The target was PTS sugar transporter subunit IIA from Lactobacillus.

Target sequence: MKIEEEYLRVKISKFSELKDCVINLTRKLEPSLSREEILADIKKRDEMGDGLVSTSILIIHVIDQKIKQDTIFYITLENKISYFSVSEKNDYQLAKVILLVINPKHNLTSANHLMNFIKNK

Starting antibody Fv, numbered sequentially along each chain: VH: EVQLVESGGGLVKPGGSLRLSCAASGFTIEYQTMSWVRQTPEKRLEWVATIKGFLGNKYFPDSVQGRFTISRDNAKNSLYLQMNSLRAEDTAVYYCARIVGRELTQVFDSWGQGTTVTVSS VL: DIVMTQTPLSLSVTPGQPASISCKSSQSLVNSRGLRYLNWYLQKPGQSPQLLIYLASKRFSGVPDRFSGSGSGTDFTLKISRVEAEDVGVYYCLQDLQRQETFGGGTKVEIK

The predicted pose of the binder on its target:
């Protein structure tokens, strides 16, 4: 199974709008997932530790067995938005979001652009 | 049902090494923030290691830094504590613990039964 | 490191009576958002620790409402309104404001 990688830019002003963006992207990819299922998947993953990978980059995971096509969305935010990191106990200004939409039963996939996106502004 | 089962404790001489294991069931240890906490013979609780989330960043107090390391084996759904250059003050019951998010904080929600390490000449 | 001091070291309580445990920290456990990073754990005889209270005052799932936490800054209190036989054990406070988490020395609660 090949992982798909997509780049996009979004104009949002707060974290609640980012959640809506994530839900919309995920539902376009996998229409069988409801809004409620996607939010539960995100909440379940956030309880394991938040996805803050730098002072301005957050990884959001949607992990669900219903997902047929594993996909990474590399999201650049036109405006920085505030995010409170539970693990770092502090507020950060997010500039980039990486959305992983993956089936936990699929084999390990190679993410060709993940590290480049984290390093580059 | 979440369960954590520690093993690998025993008697070891000062300067020796020991590897503790923690088998997890009822959840997937991959991406999970996990810790080791020890209880001394005086019944004091001390944090000794944490491995965080997706990137697997590792954290230790000064008392064990450079001597202990923490790792996960996702295929075996297990957490490990490698203890080197052991000292008498490392004598304790070692607990494996899961860290989960609750609201705007993280807590130790599940603990194993512990495994006893005795460092004695 | 943040030093956590618990008092008393032990309590002997008549069943049905209240109990109160104090935890003091060497520095404030309140962050810039007003969150109070103080948790309480109970270790019953022969068991591993279990969570009772997080964020100073919030009860964890399944914890009876006779347990309550309060306080802010450097001074925190755990109260048991009516002590029962199942409440015996050692109570620990924990600060997790800093990455180097530190526990109080423990308070042993016994039934008289």
């Amino acid at each position: 199974m090949k992982i798909e990688e997509e780049y996009l830019r979004v104009k949002i002003s707060k974290f609640s709008e980012l959640k809506d963006c994530v839900i919309n992207l995920t539902r376009k990819l996998e229409p069988s997932l409801s809004r409620e299922e996607i939010l539960a998947d995100i909440k379940k993953r956030d309880e394991m530790g938040d996805g803050l990978v730098s002072t301005s980059i957050l990884i959001i995971h949607v992990i669900d067995q219903k997902i047929k096509q594993d996909t990474i969305f590399y999201i650049t935010l036109e405006n920085k938005i505030s995010y409170f990191s539970v693990s770092e106990k502090n507020d950060y200004q997010l500039a980039k979001v990486i959305l992983l939409v993956i089936n936990p039963k699929h084999n390990l996939t190679s993410a060709n652009h993940l590290m480049n996106f984290i390093k580059n502004k | 049902e979440v369960q954590l089962v520690e093993s690998g404790g025993g008697l070891v001489k000062p300067g020796g090494s020991l590897r503790l294991s923690c088998a997890a069931s009822g959840f997937t240890i991959e991406y999970q923030t996990m810790s080791w906490v020890r209880q001394t013979p005086e019944k004091r609780l001390e944090w000794v290691a944490t491995i965080k989330g997706f990137l697997g960043n590792k954290y230790f107090p000064d008392s064990v830094q450079g001597r202990f390391t923490i790792s996960r084996d996702n295929a075996k759904n297990s957490l490990y504590l490698q203890m080197n250059s052991l000292r008498a003050e490392d004598t304790a019951v070692y607990y494996c613990a899961r860290i989960v998010g609750r609201e705007l904080t993280q807590v130790f929600d599940s603990w194993g039964q512990g495994t006893t390490v005795t460092v004695s000449s | 490191d943040i030093v956590m001091t618990q008092t008393p070291l032990s309590l002997s309580v008549t069943p049905g009576q209240p109990a109160s445990i104090s935890c003091k920290s060497s520095q404030s456990l309140v962050n810039s958002r007003g969150l109070r990073y103080l948790n309480w754990y109970l270790q019953k005889p022969g068991q591993s620790p279990q969570l009772l209270i997080y964020l100073a005052s919030k009860r964890f799932s399944g914890v009876p409402d006779r347990f309550s936490g309060s306080g802010s800054g450097t001074d925190f209190t755990l109260k048991i309104s009516r002590v029962e036989a199942e409440d015996v054990g050692v109570y620990y406070c924990l600060q997790d404001l800093q990455r180097q988490e530190t526990f109080g020395g423990g308070t042993k609660v016994e039934i008289k």

All structures and outcomes here came from computational prediction, and none was measured in an experiment.

## Round 1: VH 53 and 105

The double swap VH G53F/T105V ranked lower than the starting design, which remained the template. VH G53 had only grazed target R45, and VH T105 had lain at the edge of target V86. A phenyl ring may have been too much for a site that held glycine, but the variant could not be placed reliably on the target, and neither swap was tested alone.

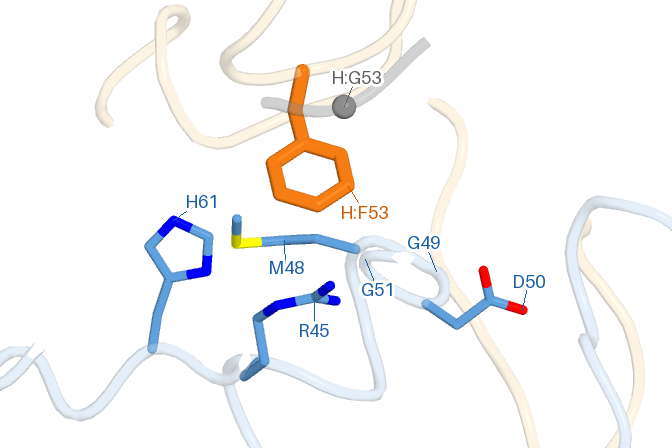
VH G53F near target R45, M48 and H61, with the old side chain in gray, the new one in orange and target residues in blue. Here and below, any dashes link polar atoms that lie close in one sampled model; the text counts only contacts that most of the models share.

## Round 2: VL 35 and 97

VL L35H/L97E ranked far lower than the template. VL L35 had rested against target F84, while VL L97 had scarcely reached target K89. The variant had no dependable binding geometry to inspect. One possible cost was exchanging a hydrophobic partner of F84 for a more polar histidine, although the new glutamate could also have contributed.

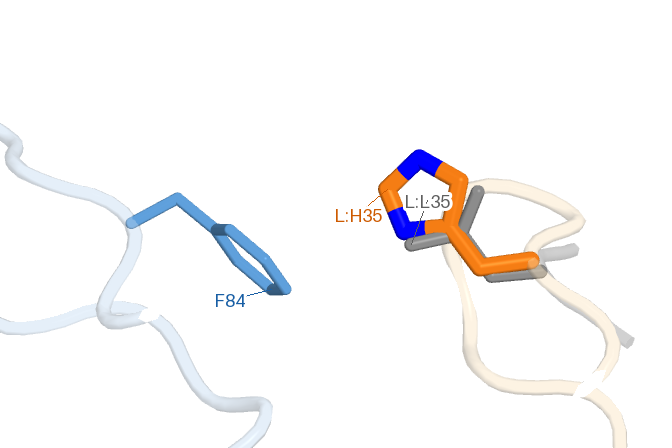
VL L35H beside target F84.

## Round 3: VH 33, VL 33 and 96

Combining VH T33N with VL R33W/D96Y gave a design that ranked lower. In the template, VH T33 made two hydrogen bonds to the backbone of target M48. VL R33 lay against target F84 and formed a salt bridge with target D91, and VL D96 shared a backbone hydrogen bond with target K89. Tryptophan could not supply that salt bridge, but with three swaps and an uncertain pose, the cause stayed unresolved.

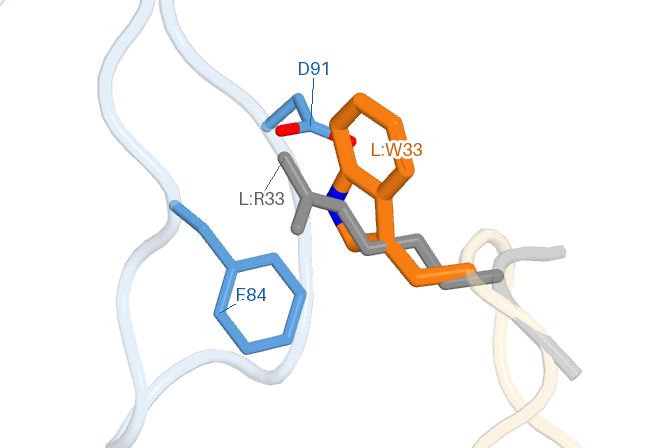
VL R33W near target F84 and D91, with the variant superimposed on the template's pose.

## Round 4: VL 33

On its own, VL R33S ranked far lower. Arginine had offered both a long surface for target F84 and a positive charge for target D91. Serine had neither, and the complex was no longer modelled with confidence. This suggested that the arginine was an important anchor.

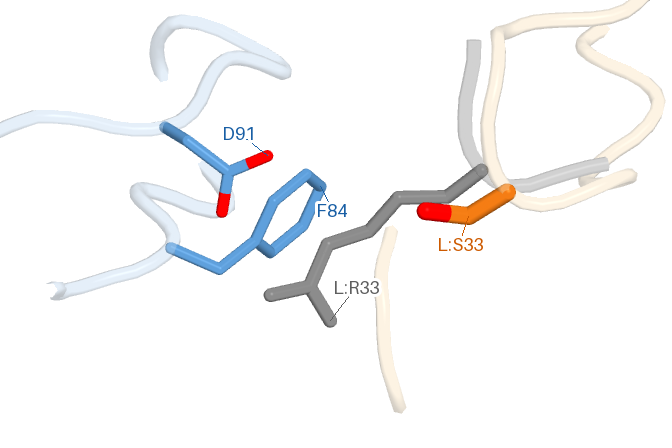
VL R33S beside target F84 and D91.

## Round 5: VH 54

VH F54D ranked far higher and became the template. The phenylalanine in CDR-H2 had packed against target I59, H61 and L100. Aspartate gave up L100 but stayed against I59, hydrogen-bonded to H61 and formed a salt bridge with target R45. A site that had looked hydrophobic thus appeared to prefer a small acid able to pair with its polar neighbours.

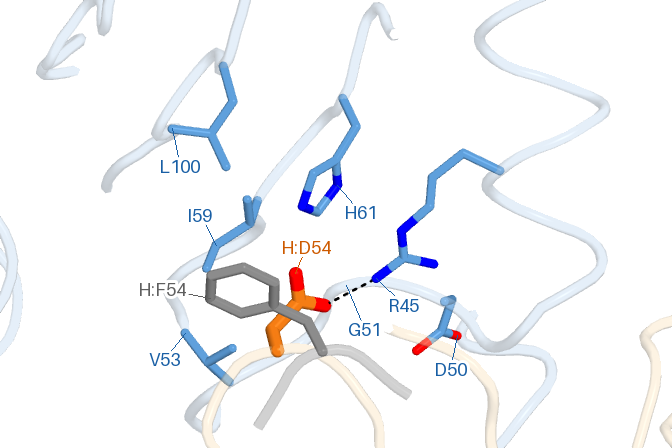
VH F54D among target R45, I59, H61 and L100.

## Round 6: VH 55, VL 31 and 96

With VH L55F and VL N31Y/D96R, the design ranked far lower than the new template. VH L55 had nestled against target V53 and I118, and both VL residues had hydrogen-bonded to target K89. All three replacements were larger, and arginine brought a positive charge to a position beside that lysine. Crowding and repulsion were plausible, though no trustworthy pose emerged to show either.

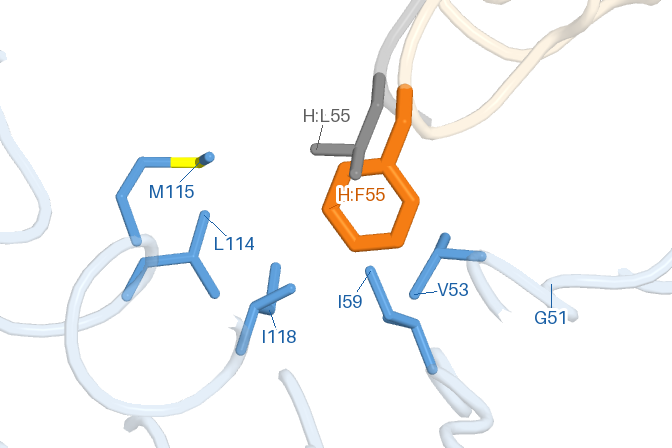
VH L55F near target V53, I59 and I118, with the variant overlaid on the template's pose.

## Round 7: VH 100, VL 33 and 96

VH V100N together with VL R33Y/D96H ranked far lower. VH N100 only brushed target E47 and M48, and VL H96 preserved the contacts with target K89. VL Y33 still met target F84, but a hydrogen bond replaced the salt bridge to target D91, and VL L35 lost its packing against F84. Losing the charge pair fitted the lesson of round 4, although the other swaps could not be excluded.

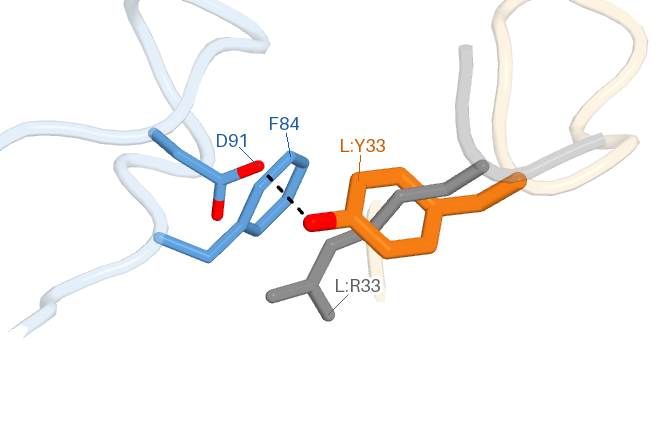
VL R33Y beside target F84 and D91.

## Round 8: VH 54

The single swap VH D54M ranked far lower. Methionine lay against target I59 and H61, much as phenylalanine had, but lacked the salt bridge to target R45 and the hydrogen bond to H61. Nearby, VH K52 shifted its hydrogen bond with target S87 onto that residue's backbone. Two hydrophobic residues had now trailed aspartate, pointing to its polar contacts as the advantage.

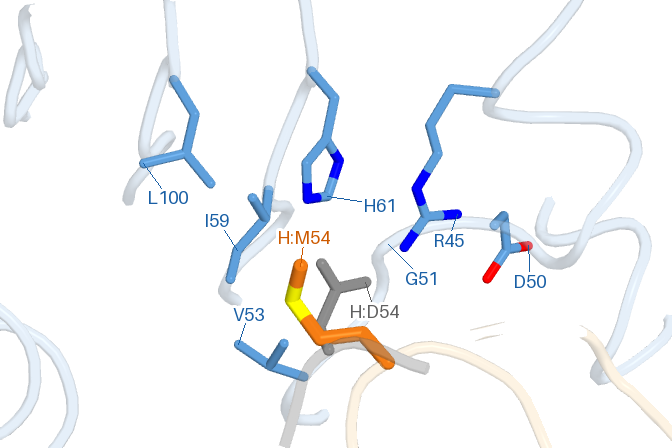
VH D54M among target R45, I59 and H61.

## Round 9: VH 106

Shortening a CDR-H3 side chain with VH Q106A left the design ranked lower. Glutamine had packed against target S87, whereas alanine only skimmed target V86. A methyl group probably covered too little of this target loop.

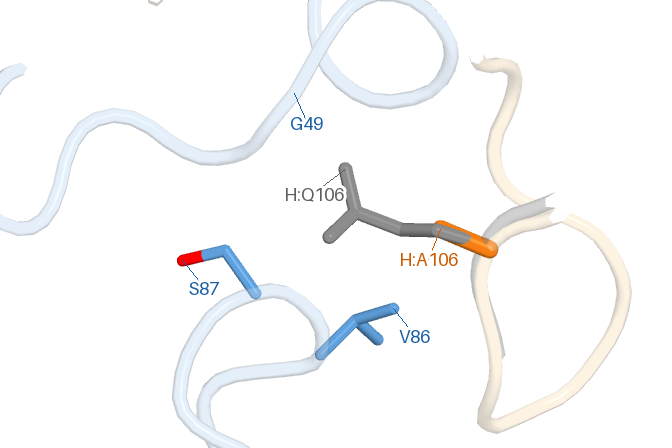
VH Q106A near target G49, V86 and S87.

## Round 10: VH 106

VH Q106T ranked about level with the template and was not carried forward. Threonine traded packing against target S87 for packing against target V86 and a hydrogen bond to target K89. VH Q32 also gained a hydrogen bond to the backbone of target M48. The new contacts apparently did no more than replace the old one.

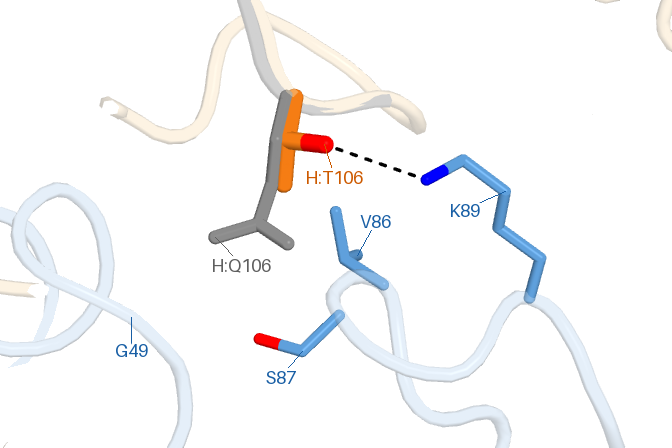
VH Q106T near target V86, S87 and K89.

## Round 11: VH 32 and 101

The pair VH Q32W/G101A ranked higher, and both swaps joined VH F54D in the template. Tryptophan lay against target M48, as glutamine had. Alanine kept the backbone-to-backbone hydrogen bond with target E47 and added packing against it. Elsewhere, VH V100 settled against E47, VH Q106 met target V86, and the salt bridge of VH K52 moved from target E88 to D50. A closer fit around E47 and M48 was a reasonable explanation, but neither swap could be credited alone.

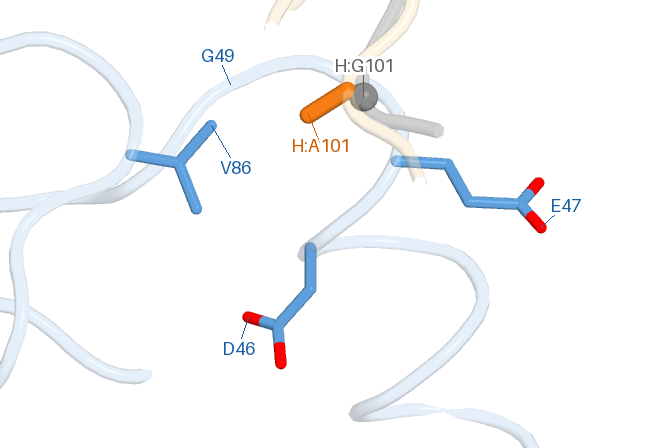
VH G101A near target D46, E47 and V86.

## Round 12: VH 106

Against this template, VH Q106Y ranked far lower. Tyrosine retained the packing against target V86 and S87, reached target G49 and hydrogen-bonded to the backbone of target D50. These added contacts did not explain the fall.

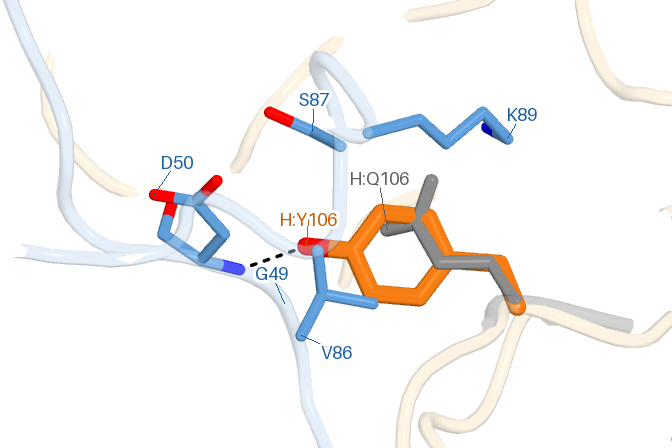
VH Q106Y among target G49, D50, V86 and S87.

## Round 13: VH 99 and 100, VL 96

VH I99V/V100K with VL D96N ranked higher, and all three swaps entered the template. VH 99 stayed at the fringe of target E47 and M48. VH K100 packed against E47 as valine had, and VH W32 now did so too. VL N96 kept the backbone hydrogen bond with target K89 but lost the packing. Lysine may have suited the acidic E47, yet no salt bridge appeared, and the contacts did not single out a cause.

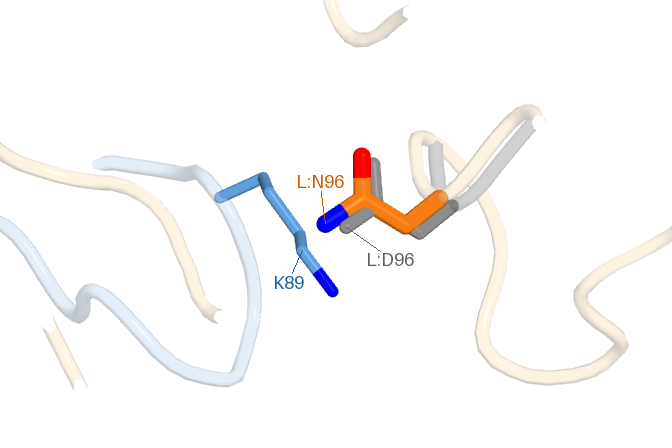
VL D96N beside target K89.

## Round 14: VL 30 and 101

VL V30M/E101Y left the ranking essentially unchanged, so the template was kept. Neither residue at VL 30 made a lasting target contact, and both residues at VL 101 merely grazed target K89. VL S32 gained a hydrogen bond to target N90, perhaps offsetting the lost packing of VH Q106 against target V86 and of VL L35 against target F84.

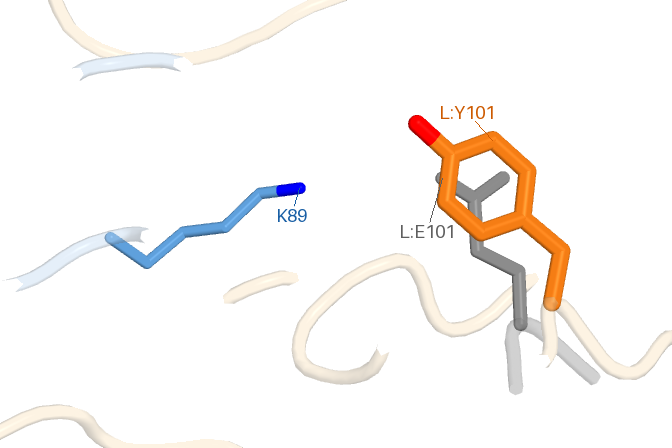
VL E101Y near target K89.

## The resulting design

The best design overall came from round 13 and carried VH Q32W/F54D/I99V/V100K/G101A and VL D96N. It ranked far higher than the start, with a confidently predicted interface.

Final sequence: VH: EVQLVESGGGLVKPGGSLRLSCAASGFTIEYWTMSWVRQTPEKRLEWVATIKGDLGNKYFPDSVQGRFTISRDNAKNSLYLQMNSLRAEDTAVYYCARVKARELTQVFDSWGQGTTVTVSS VL: DIVMTQTPLSLSVTPGQPASISCKSSQSLVNSRGLRYLNWYLQKPGQSPQLLIYLASKRFSGVPDRFSGSGSGTDFTLKISRVEAEDVGVYYCLQNLQRQETFGGGTKVEIK

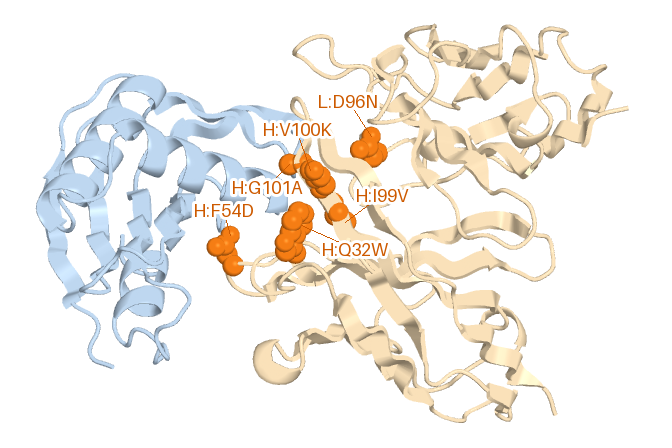
The whole final complex, with the target in pale blue, the binder in pale orange and side chains that differ from the start as orange spheres.

The predictions most clearly favored two charged residues: a small acid at VH 54, facing target R45 and H61, and arginine at VL 33, spanning target F84 and D91. At VH 106, they preferred a modestly sized polar residue, glutamine or threonine. VH W32 with A101, and VH V99 and K100 with VL N96, were favored only as groups.

Other positions carried the modelled interface without being tested singly. Hydrophobic side chains covered two patches, with VH L55 against target V53, I59, M115 and I118, and VH L104 and VL L35 against target F84. VH T33 hydrogen-bonded to the backbone of target M48, and VL N31, Y37 and N96 surrounded target K89. The basic VH K52 and VL R99 paired with target D50 and E88, respectively.

The predictions disfavored hydrophobic residues at VH 54, loss of the arginine at VL 33, and alanine or tyrosine at VH 106. Larger residues at VH 53, VH 55 and VL 96 appeared only in combinations that ranked lower, which made them suspect without isolating their effects.